# Minibinder variants against a GNAT family acetyltransferase

A tryptophan set between two prolines marks the binding site on this GNAT family acetyltransferase from Rhodobacterales. The binder is a 69-residue miniprotein. Nothing here is measured at the bench: structures and outcomes alike are computed.

Target: MIPSLTTDRLHLVPPSLAHLPAERAFFASERSSFVGGPAPRHKAWRVIALHLGHWQILGFGMWAAIERDTGTPVGLVGLWGPEPWPMPELAYHLYEGAEGCGYATEAGRAVLNFARDRLGMTELASMIDPANAASQSVARRLGAQNTGTEFRADPEGKPVEIWRHDLTGERP

Starting design: GFNQKLPSVKKPKTEEEFDARRKEYESMKAELEEALAKTTDPEKRDEIQDKINYLNYLLAQNERFRAKR

Computed backbone of the complex, before any changes:
Amino acid sequence: MIPSLTTDRLHLVPPSLAHLPAERAFFASERSSFVGGPAPRHKAWRVIALHLGHWQILGFGMWAAIERDTGTPVGLVGLWGPEPWPMPELAYHLYEGAEGCGYATEAGRAVLNFARDRLGMTELASMIDPANAASQSVARRLGAQNTGTEFRADPEGKPVEIWRHDLTGERP
Amino acid sequence: GFNQKLPSVKKPKTEEEFDARRKEYESMKAELEEALAKTTDPEKRDEIQDKINYLNYLLAQNERFRAKR
């Protein structure tokens, strides 16, 4: 069973077809460029199925982030670790109108706490395109450090940089 | 004081190191399985199961890295 999380403004819930319209709009837009879009209309359904499959295979995955007071979907946030990832990463994408509101940082902190406290993770990555300044800012606010190490999911693909979140109990 | 730089977890490089890591995870998992068998609260059972699931992921990753070296 996929656990749900709650933050000050968000419910992080299992992805479902209820979230398909928002995910479809996201993959139709240029905002999806760092996560493999824009993409054909059918992509969003496959993304939802893929994340549910990830949960089934690995026991962790992505949540749909929902604004508590309105029920408005604001994005997907969670843990992503398919092959060939060297470790799971904190990953997210936010929908139109949800950027710049601190949602990625808020949800990301809840996911980091879940990874540390519920799963016992000692570290977590974020795989960030050097051109993606917004994601770099979120990673910095969450206390991650750029390792300077590159990662390529495909040998011929664009590299991303590995940022490391330290989840041991030695932080201030 | 406190330490702002945390130690890196070294990845195994030899068969013996991979075996040691595997045995470590299997031992942790066995303890959690024993705890699960004694736990009736559904929420606590879910918590224990989530830790077991992550150990299964770590076991799979250890094997993947061993096979690639």

The starting design, which meets the target mainly through its second helix, is the first running best.

## Round 1: Tyr57Val

Binder Tyr57, on the second helix, rests against target Leu58, Phe60 and Pro88. The predicted outcome of Tyr57Val is a loss of binding, so it is dropped. The variant cannot be placed reliably on the target. Valine is probably too short to cover the hydrophobic patch that the ring spans.

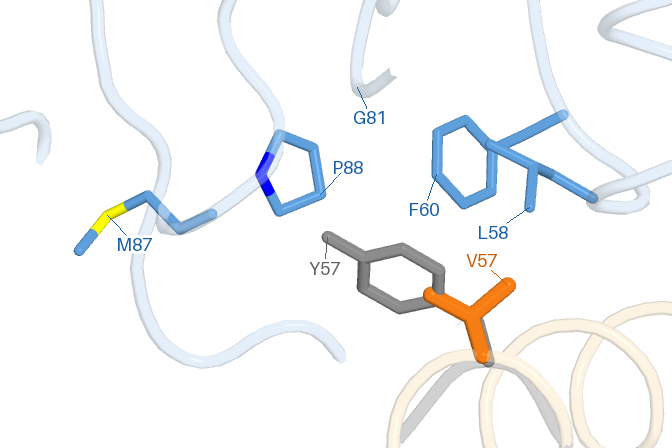
Tyr57Val laid onto the earlier pose, with the old side chain gray, the new one orange, and target residues including Leu58, Phe60 and Pro88 blue. Dashes in these pictures mark polar contacts in a single prediction; the text goes by what most predictions agree on, which may be fewer bonds.

## Round 2: Tyr54Phe and Arg64Glu

On the same helix, Tyr54 touches target Leu119 and Met121, while Arg64 lies against target Glu83 and Pro84 and hydrogen-bonds to the Trp85 backbone. The pair pushes predicted binding downward and is discarded. No dependable pose emerges. Glutamate may be repelled by Glu83, though the missing tyrosine hydroxyl could also matter.

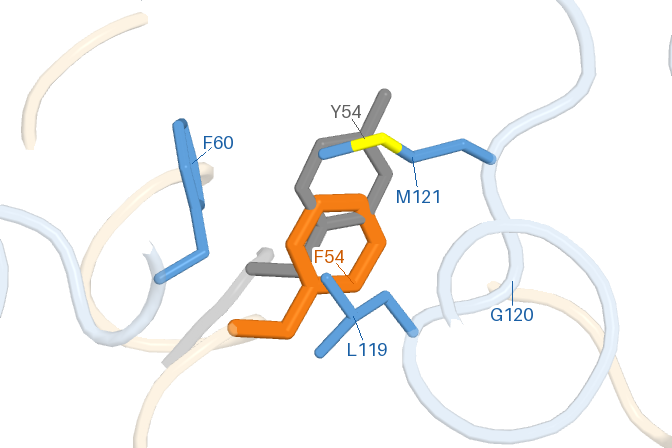
Tyr54Phe beside target Phe60, Leu119, Gly120 and Met121.

## Round 3: Phe2Tyr and Tyr57Gln

Binder Phe2, in a loop, has no steady target contact; Tyr57 covers the patch around target Phe60. Modelled binding after these substitutions is worse than that of the running best, which stays. The new contacts are uncertain. Polar glutamine plausibly suits the patch poorly, but its effect is not isolated.

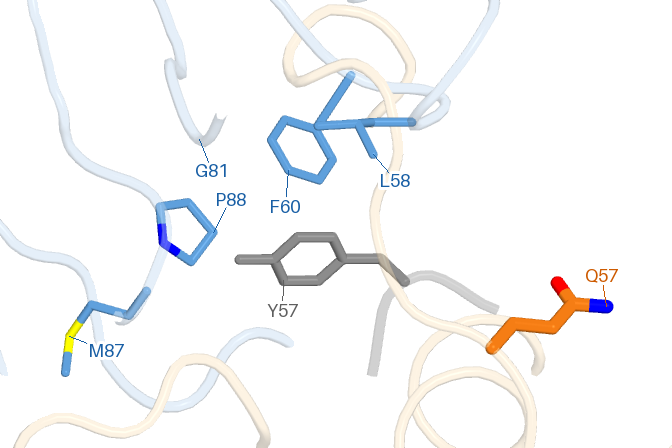
Tyr57Gln overlaid on the earlier pose, near target Leu58, Phe60 and Pro88.

## Round 4: Asp46Trp

Asp46, on the binder's second helix, only grazes target Arg118. The Asp46Trp variant is expected to bind less avidly than the running best and is set aside. Its placement is unresolved, and so slight an original contact does little to explain the loss.

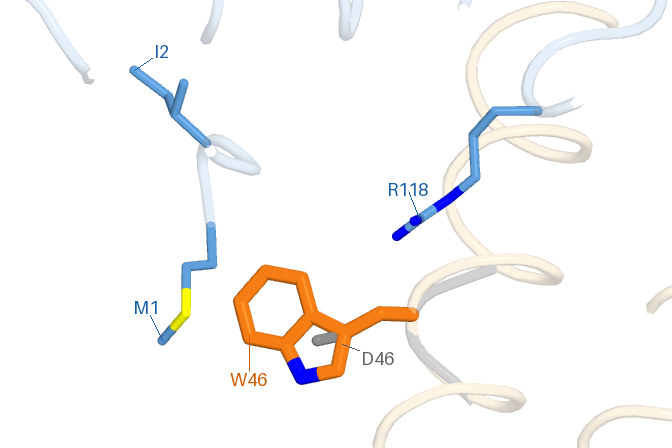
Asp46Trp overlaid on the earlier pose, near target Met1, Ile2 and Arg118.

## Round 5: Phe65Tyr

Binder Phe65, late in the second helix, leans on target Pro86. The computed effect of Phe65Tyr is unfavorable for binding, and phenylalanine stays. There is no trustworthy pose to inspect, but the added hydroxyl may be costly to bury at a nonpolar contact.

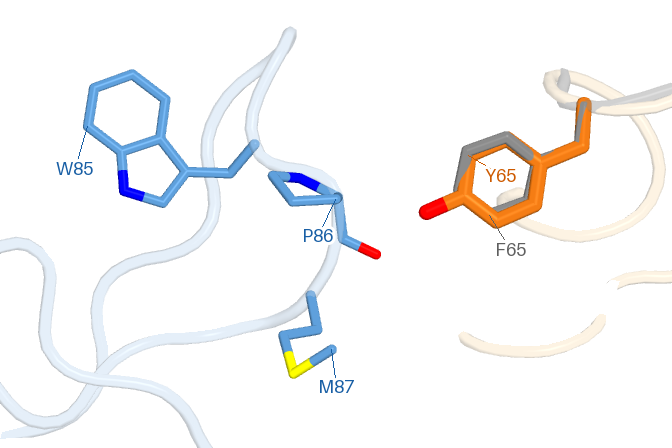
Phe65Tyr overlaid on the earlier pose, near target Trp85, Pro86 and Met87.

## Round 6: Phe2Leu and Arg64Glu

Binder Phe2 has no regular partner, whereas Arg64 engages the target's Trp85 loop. The outcome is a predicted loss of binding, and neither substitution is kept. The complex is poorly defined. Both Arg64Glu variants fall behind, which suggests, without proving, that negative charge is unwelcome beside target Glu83.

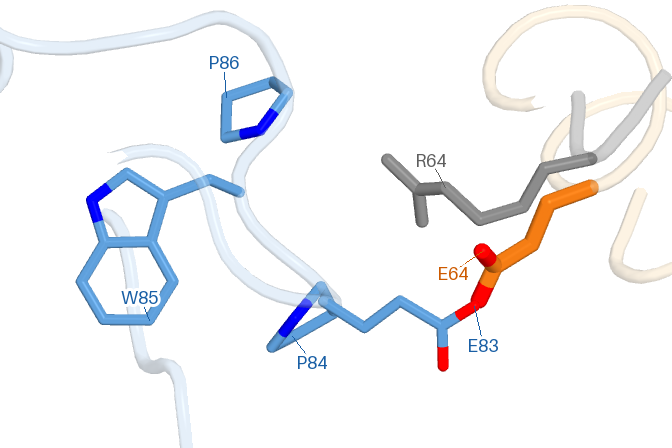
Arg64Glu beside target Glu83, Pro84, Trp85 and Pro86.

## Round 7: Tyr57Gln and Gln61Ile

Binder Tyr57 sits on the hydrophobic patch, and Gln61, one helical turn along, hydrogen-bonds to the backbone of target Trp85. Together the substitutions push modelled binding downward, so both are dropped. No clear arrangement appears. Losing the ring, the hydrogen bond or both could be responsible.

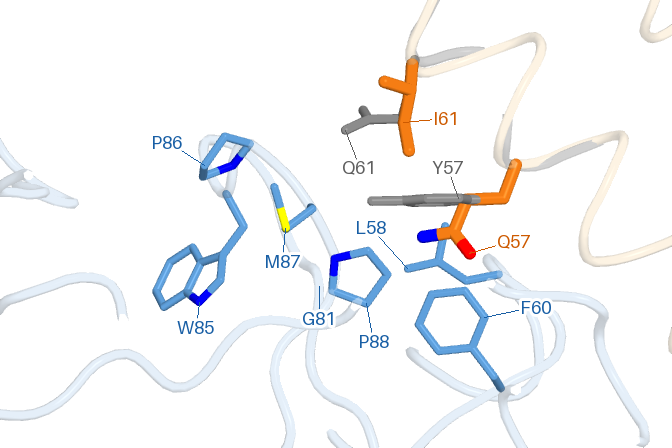
Tyr57Gln and Gln61Ile overlaid on the earlier pose, near target Leu58, Phe60, Trp85 and Pro88.

## Round 8: Arg64Ile

Binder Arg64, which contacts target Glu83, Pro84 and Trp85, now changes alone. Predicted binding after Arg64Ile is worse than that of the running best, and arginine remains. Although the pose is unreliable, the result suggests that arginine itself contributes: isoleucine lacks its reach, charge and hydrogen-bond donors.

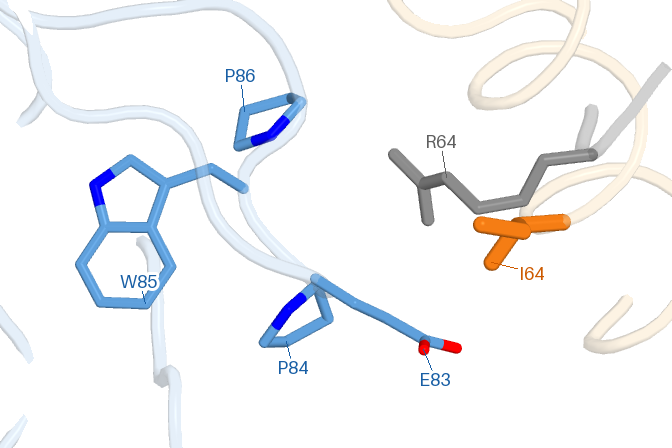
Arg64Ile beside target Glu83, Pro84, Trp85 and Pro86.

## Round 9: Asp50Asn and Arg64Ile

Asp50, on the binder's second helix, forms a salt bridge with target Arg118; Arg64 holds the target's Trp85 loop. This variant is expected to bind less avidly than the running best and is not kept. Its contacts cannot be read with confidence. Arg64Ile already loses alone, so little follows about asparagine.

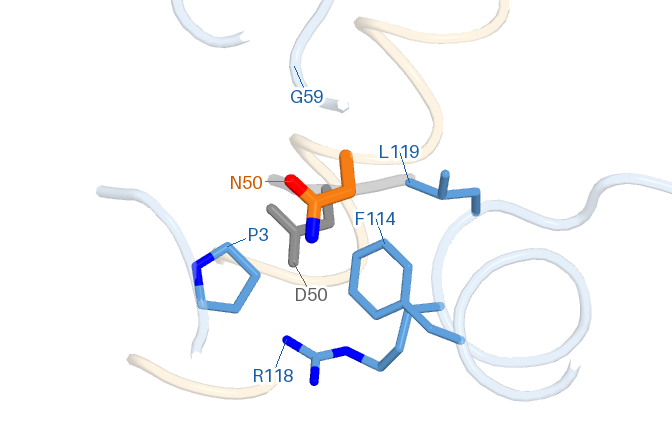
Asp50Asn among target Pro3, Phe114, Arg118 and Leu119.

## Round 10: Leu6Lys and Tyr54His

Binder loop residue Leu6 touches target Asp166, and Tyr54 meets target Leu119 and Met121. The computed effect of the pair is unfavorable for binding, leaving the starting design in place. No convincing pose results. The smaller, more polar histidine may fit those nonpolar neighbours poorly, but the two effects cannot be separated here.

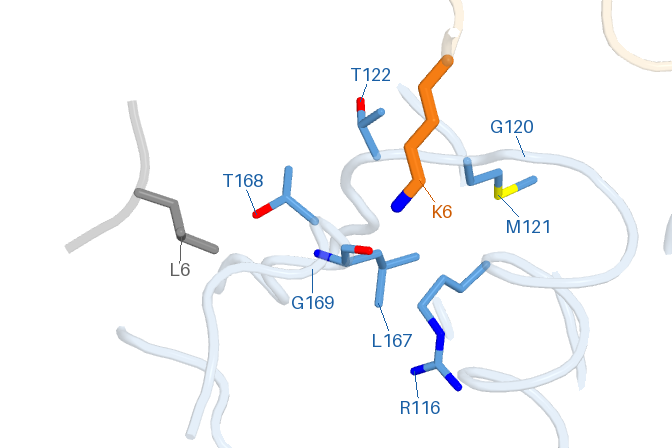
Leu6Lys overlaid on the earlier pose, near target Gly120, Thr122 and Leu167.

## Round 11: Gln61Leu

Binder Gln61 hydrogen-bonds to the backbone of target Trp85. The modelled outcome of Gln61Leu is a loss of binding, and it is discarded. The variant's position on the target is uncertain. A leucine side chain cannot make that bond, which may matter in the starting pose.

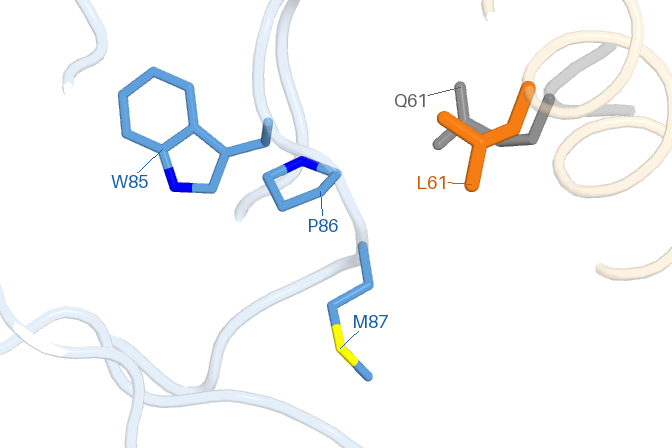
Gln61Leu beside target Trp85, Pro86 and Met87.

## Round 12: Asp50Met and Gln61Lys

Binder Asp50 pairs with target Arg118, and Gln61 bonds to the target's Trp85 backbone. These substitutions push predicted binding upward, and the variant becomes the running best.

The binder shifts on the target. Met50 settles against target Pro3, Gly59, Phe114 and Leu119, while Lys61 forms a salt bridge with target Glu123. Binder Asn53 hydrogen-bonds to the backbone of target Gln56, and Tyr54 makes a backbone-to-backbone bond with target Leu58. Binder Glu47 trades packing against target Arg118 for a salt bridge, and Lys51 loses its bonds to the target backbone at Asp117 and Arg118. Hydrophobic burial and new charge pairs could both contribute, so neither substitution takes sole credit.

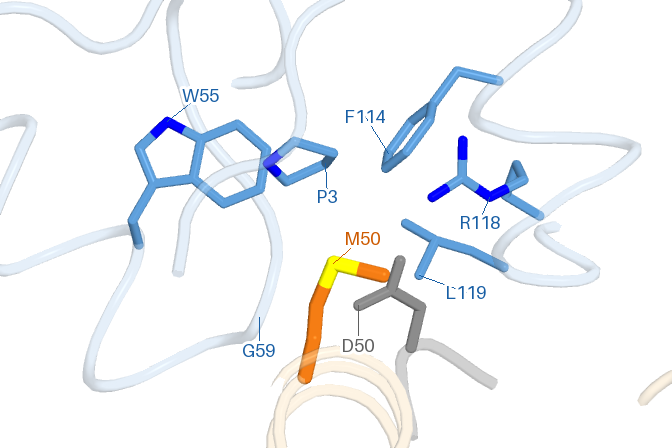
Asp50Met among target Pro3, Gly59, Phe114 and Leu119.

## Round 13: Val9Ser and Asn53Ile

In the shifted pose, binder loop residue Val9 touches target Thr122, and helical Asn53 bonds to the target's Gln56 backbone. Predicted binding after this pair is far worse than that of the running best, which stands. No reliable complex forms in the prediction. Serine offers less nonpolar surface and isoleucine has no side-chain donor; either might explain the drop.

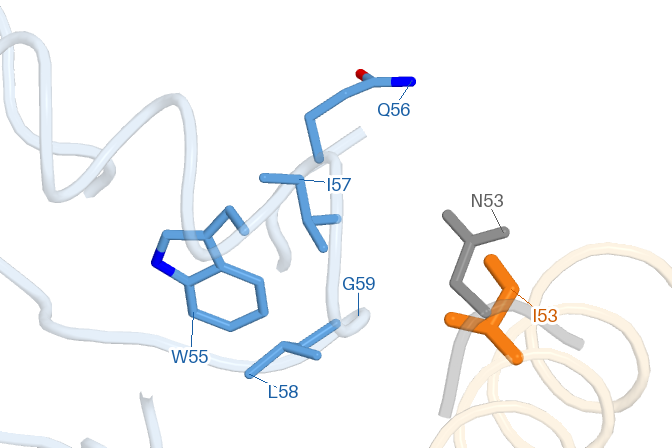
Asn53Ile beside the target stretch from Trp55 to Gly59.

## Round 14: Leu6Lys

Binder Leu6 now lies against target Gly120. The Leu6Lys variant is expected to bind far more avidly than the running best and replaces it.

Lys6 rests on target Thr122. Binder Pro7 gains a backbone hydrogen bond to that threonine, Val9 reaches target Glu123, and Lys51 regains its bond to the target's Asp117 backbone. Three contacts lapse: binder Asp46 with target Met1, Met50 with target Gly59, and the Glu47 salt bridge. Flexible, charged lysine may help the binder loop seat along this fairly polar edge. The same substitution appears in the losing variant of round 10, so Tyr54His or the earlier background probably accounts for the difference.

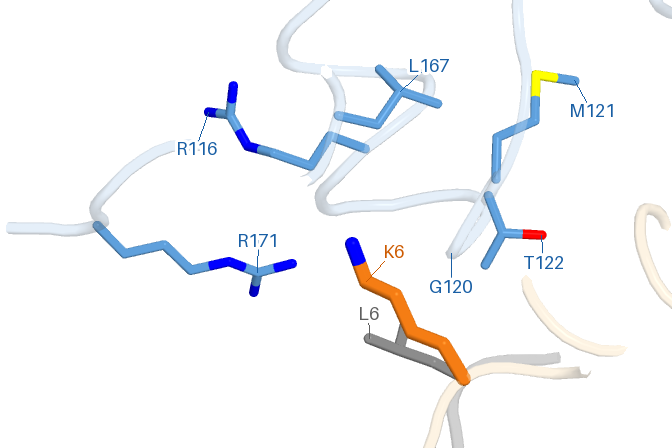
Leu6Lys beside target Gly120, Met121, Thr122 and Leu167.

## Round 15: Met50Asp and Tyr54Leu

Binder Met50 contacts target Pro3, Phe114, Arg118 and Leu119. Tyr54 covers target Leu119 through Met121 and hydrogen-bonds to Thr122. The computed effect is strongly unfavorable for binding, and both substitutions are dropped. The pose is indeterminate. Aspartate would put charge in a largely hydrophobic spot, and leucine lacks tyrosine's ring and hydroxyl, so both may hurt.

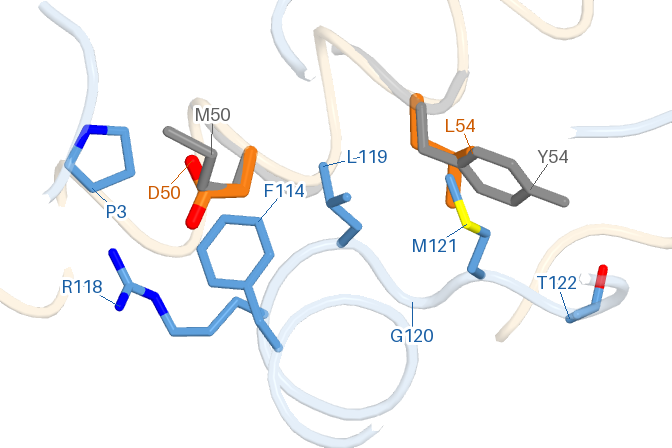
Tyr54Leu and Met50Asp overlaid on the earlier pose, near target Pro3, Phe114, Leu119 and Thr122.

## Round 16: Lys6Arg and Lys61Val

Binder Lys6 touches target Thr122; Lys61 pairs with target Glu123 and bonds to the Pro86 backbone. The predicted outcome is a gain in binding, and both substitutions carry forward.

Arg6 lies against target Gly120, Thr122 and Thr168 and hydrogen-bonds to the backbones of Met121, Leu167 and Thr168. Val61 merely brushes target Pro86. Target Thr122 loses its contact with binder Val9 and the backbone hydrogen bonds involving binder Pro7 and Tyr54. Arginine's broad, donor-rich tip plausibly outweighs these losses, though it is not tested alone.

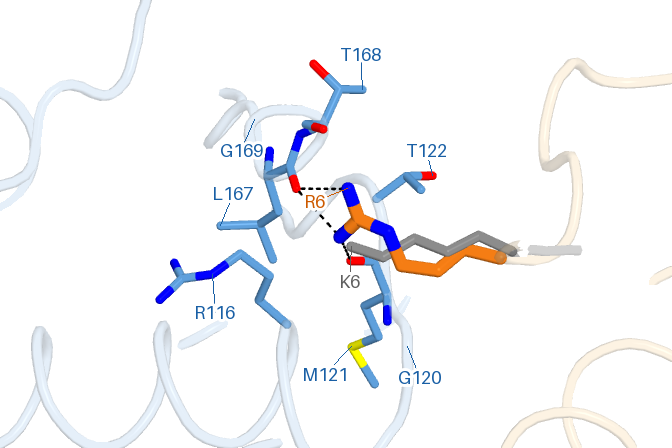
Lys6Arg among target Gly120, Met121, Thr122, Leu167 and Thr168.

## Round 17: Asn53Tyr and Phe65Val

Binder Asn53 now touches target Gly59 and bonds to its backbone, while Phe65 leans on target Pro86. The pair pushes modelled binding sharply downward and is rejected.

Tyr53 contacts target Leu58 and Gly59 without the hydrogen bond, and Val65 has no lasting partner. Binder Lys51 also loses its bond to target Asp117, and Tyr54 leaves target Leu119 and Gly120. Either substitution, or both, may disturb how the helix sits.

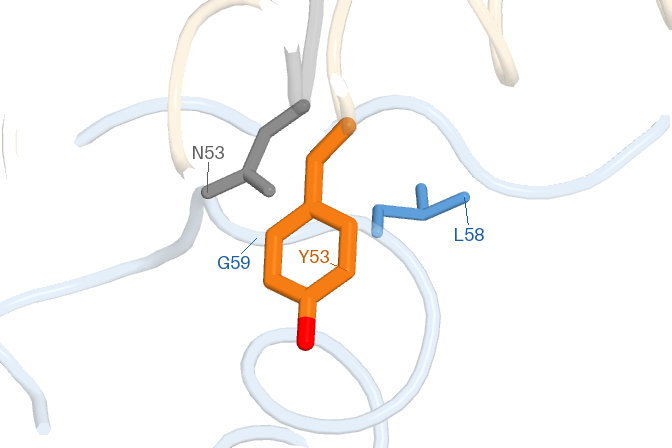
Asn53Tyr beside target Leu58 and Gly59.

## Round 18: Arg64Gly

Binder Arg64 lies along target Glu83 and Pro84 and bonds to the Pro84 and Trp85 backbones. Predicted binding after Arg64Gly is worse than that of the running best, so arginine stays. Gly64 makes no consistent target contact. The lost interactions are the likely cause, and glycine may also loosen the helix.

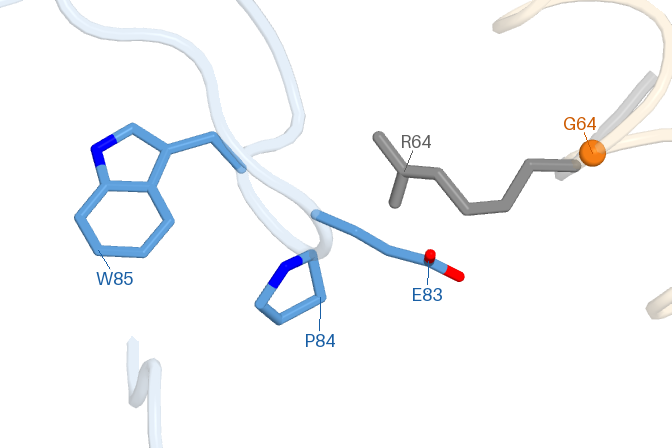
Arg64Gly beside target Glu83, Pro84 and Trp85.

## The overall best

The round 16 variant ranks highest, with a confidently modelled interface and predicted binding far better than that of the start. It differs from the starting design by Leu6Arg, Asp50Met and Gln61Val.

Final design: GFNQKRPSVKKPKTEEEFDARRKEYESMKAELEEALAKTTDPEKRDEIQMKINYLNYLLAVNERFRAKR

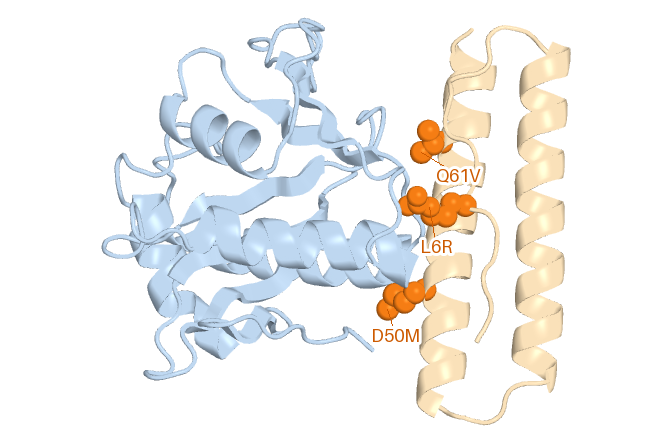
The final complex, with the target pale blue, the binder pale orange, and side chains that differ from the start as orange spheres.

## What this target wants from a binder

The predictions favor a helix with large hydrophobic side chains along one face. Binder Met50 meets target Pro3, Phe114 and Leu119; Tyr54 covers target Leu119 through Met121; Tyr57 spans target Leu58, Phe60 and Pro88; and Phe65 rests on target Pro86. Single substitutions support Tyr57 and Phe65, while the evidence for Met50 and Tyr54 comes from paired changes.

Around that face, the predictions favor hydrogen-bond donors that reach the target's backbone: binder Arg64 at the tryptophan loop, with Lys51 and Asn53 suggested by their contacts. In the shifted pose, binder position 6 does best with a long, positively charged side chain. Position 61 seems to depend on context, since leucine loses in the starting design while the final one carries valine.

The changes to avoid, by these predictions, are shrinking Tyr57, adding a hydroxyl to Phe65, replacing Arg64 with a short or acidic residue, and placing tryptophan at binder position 46.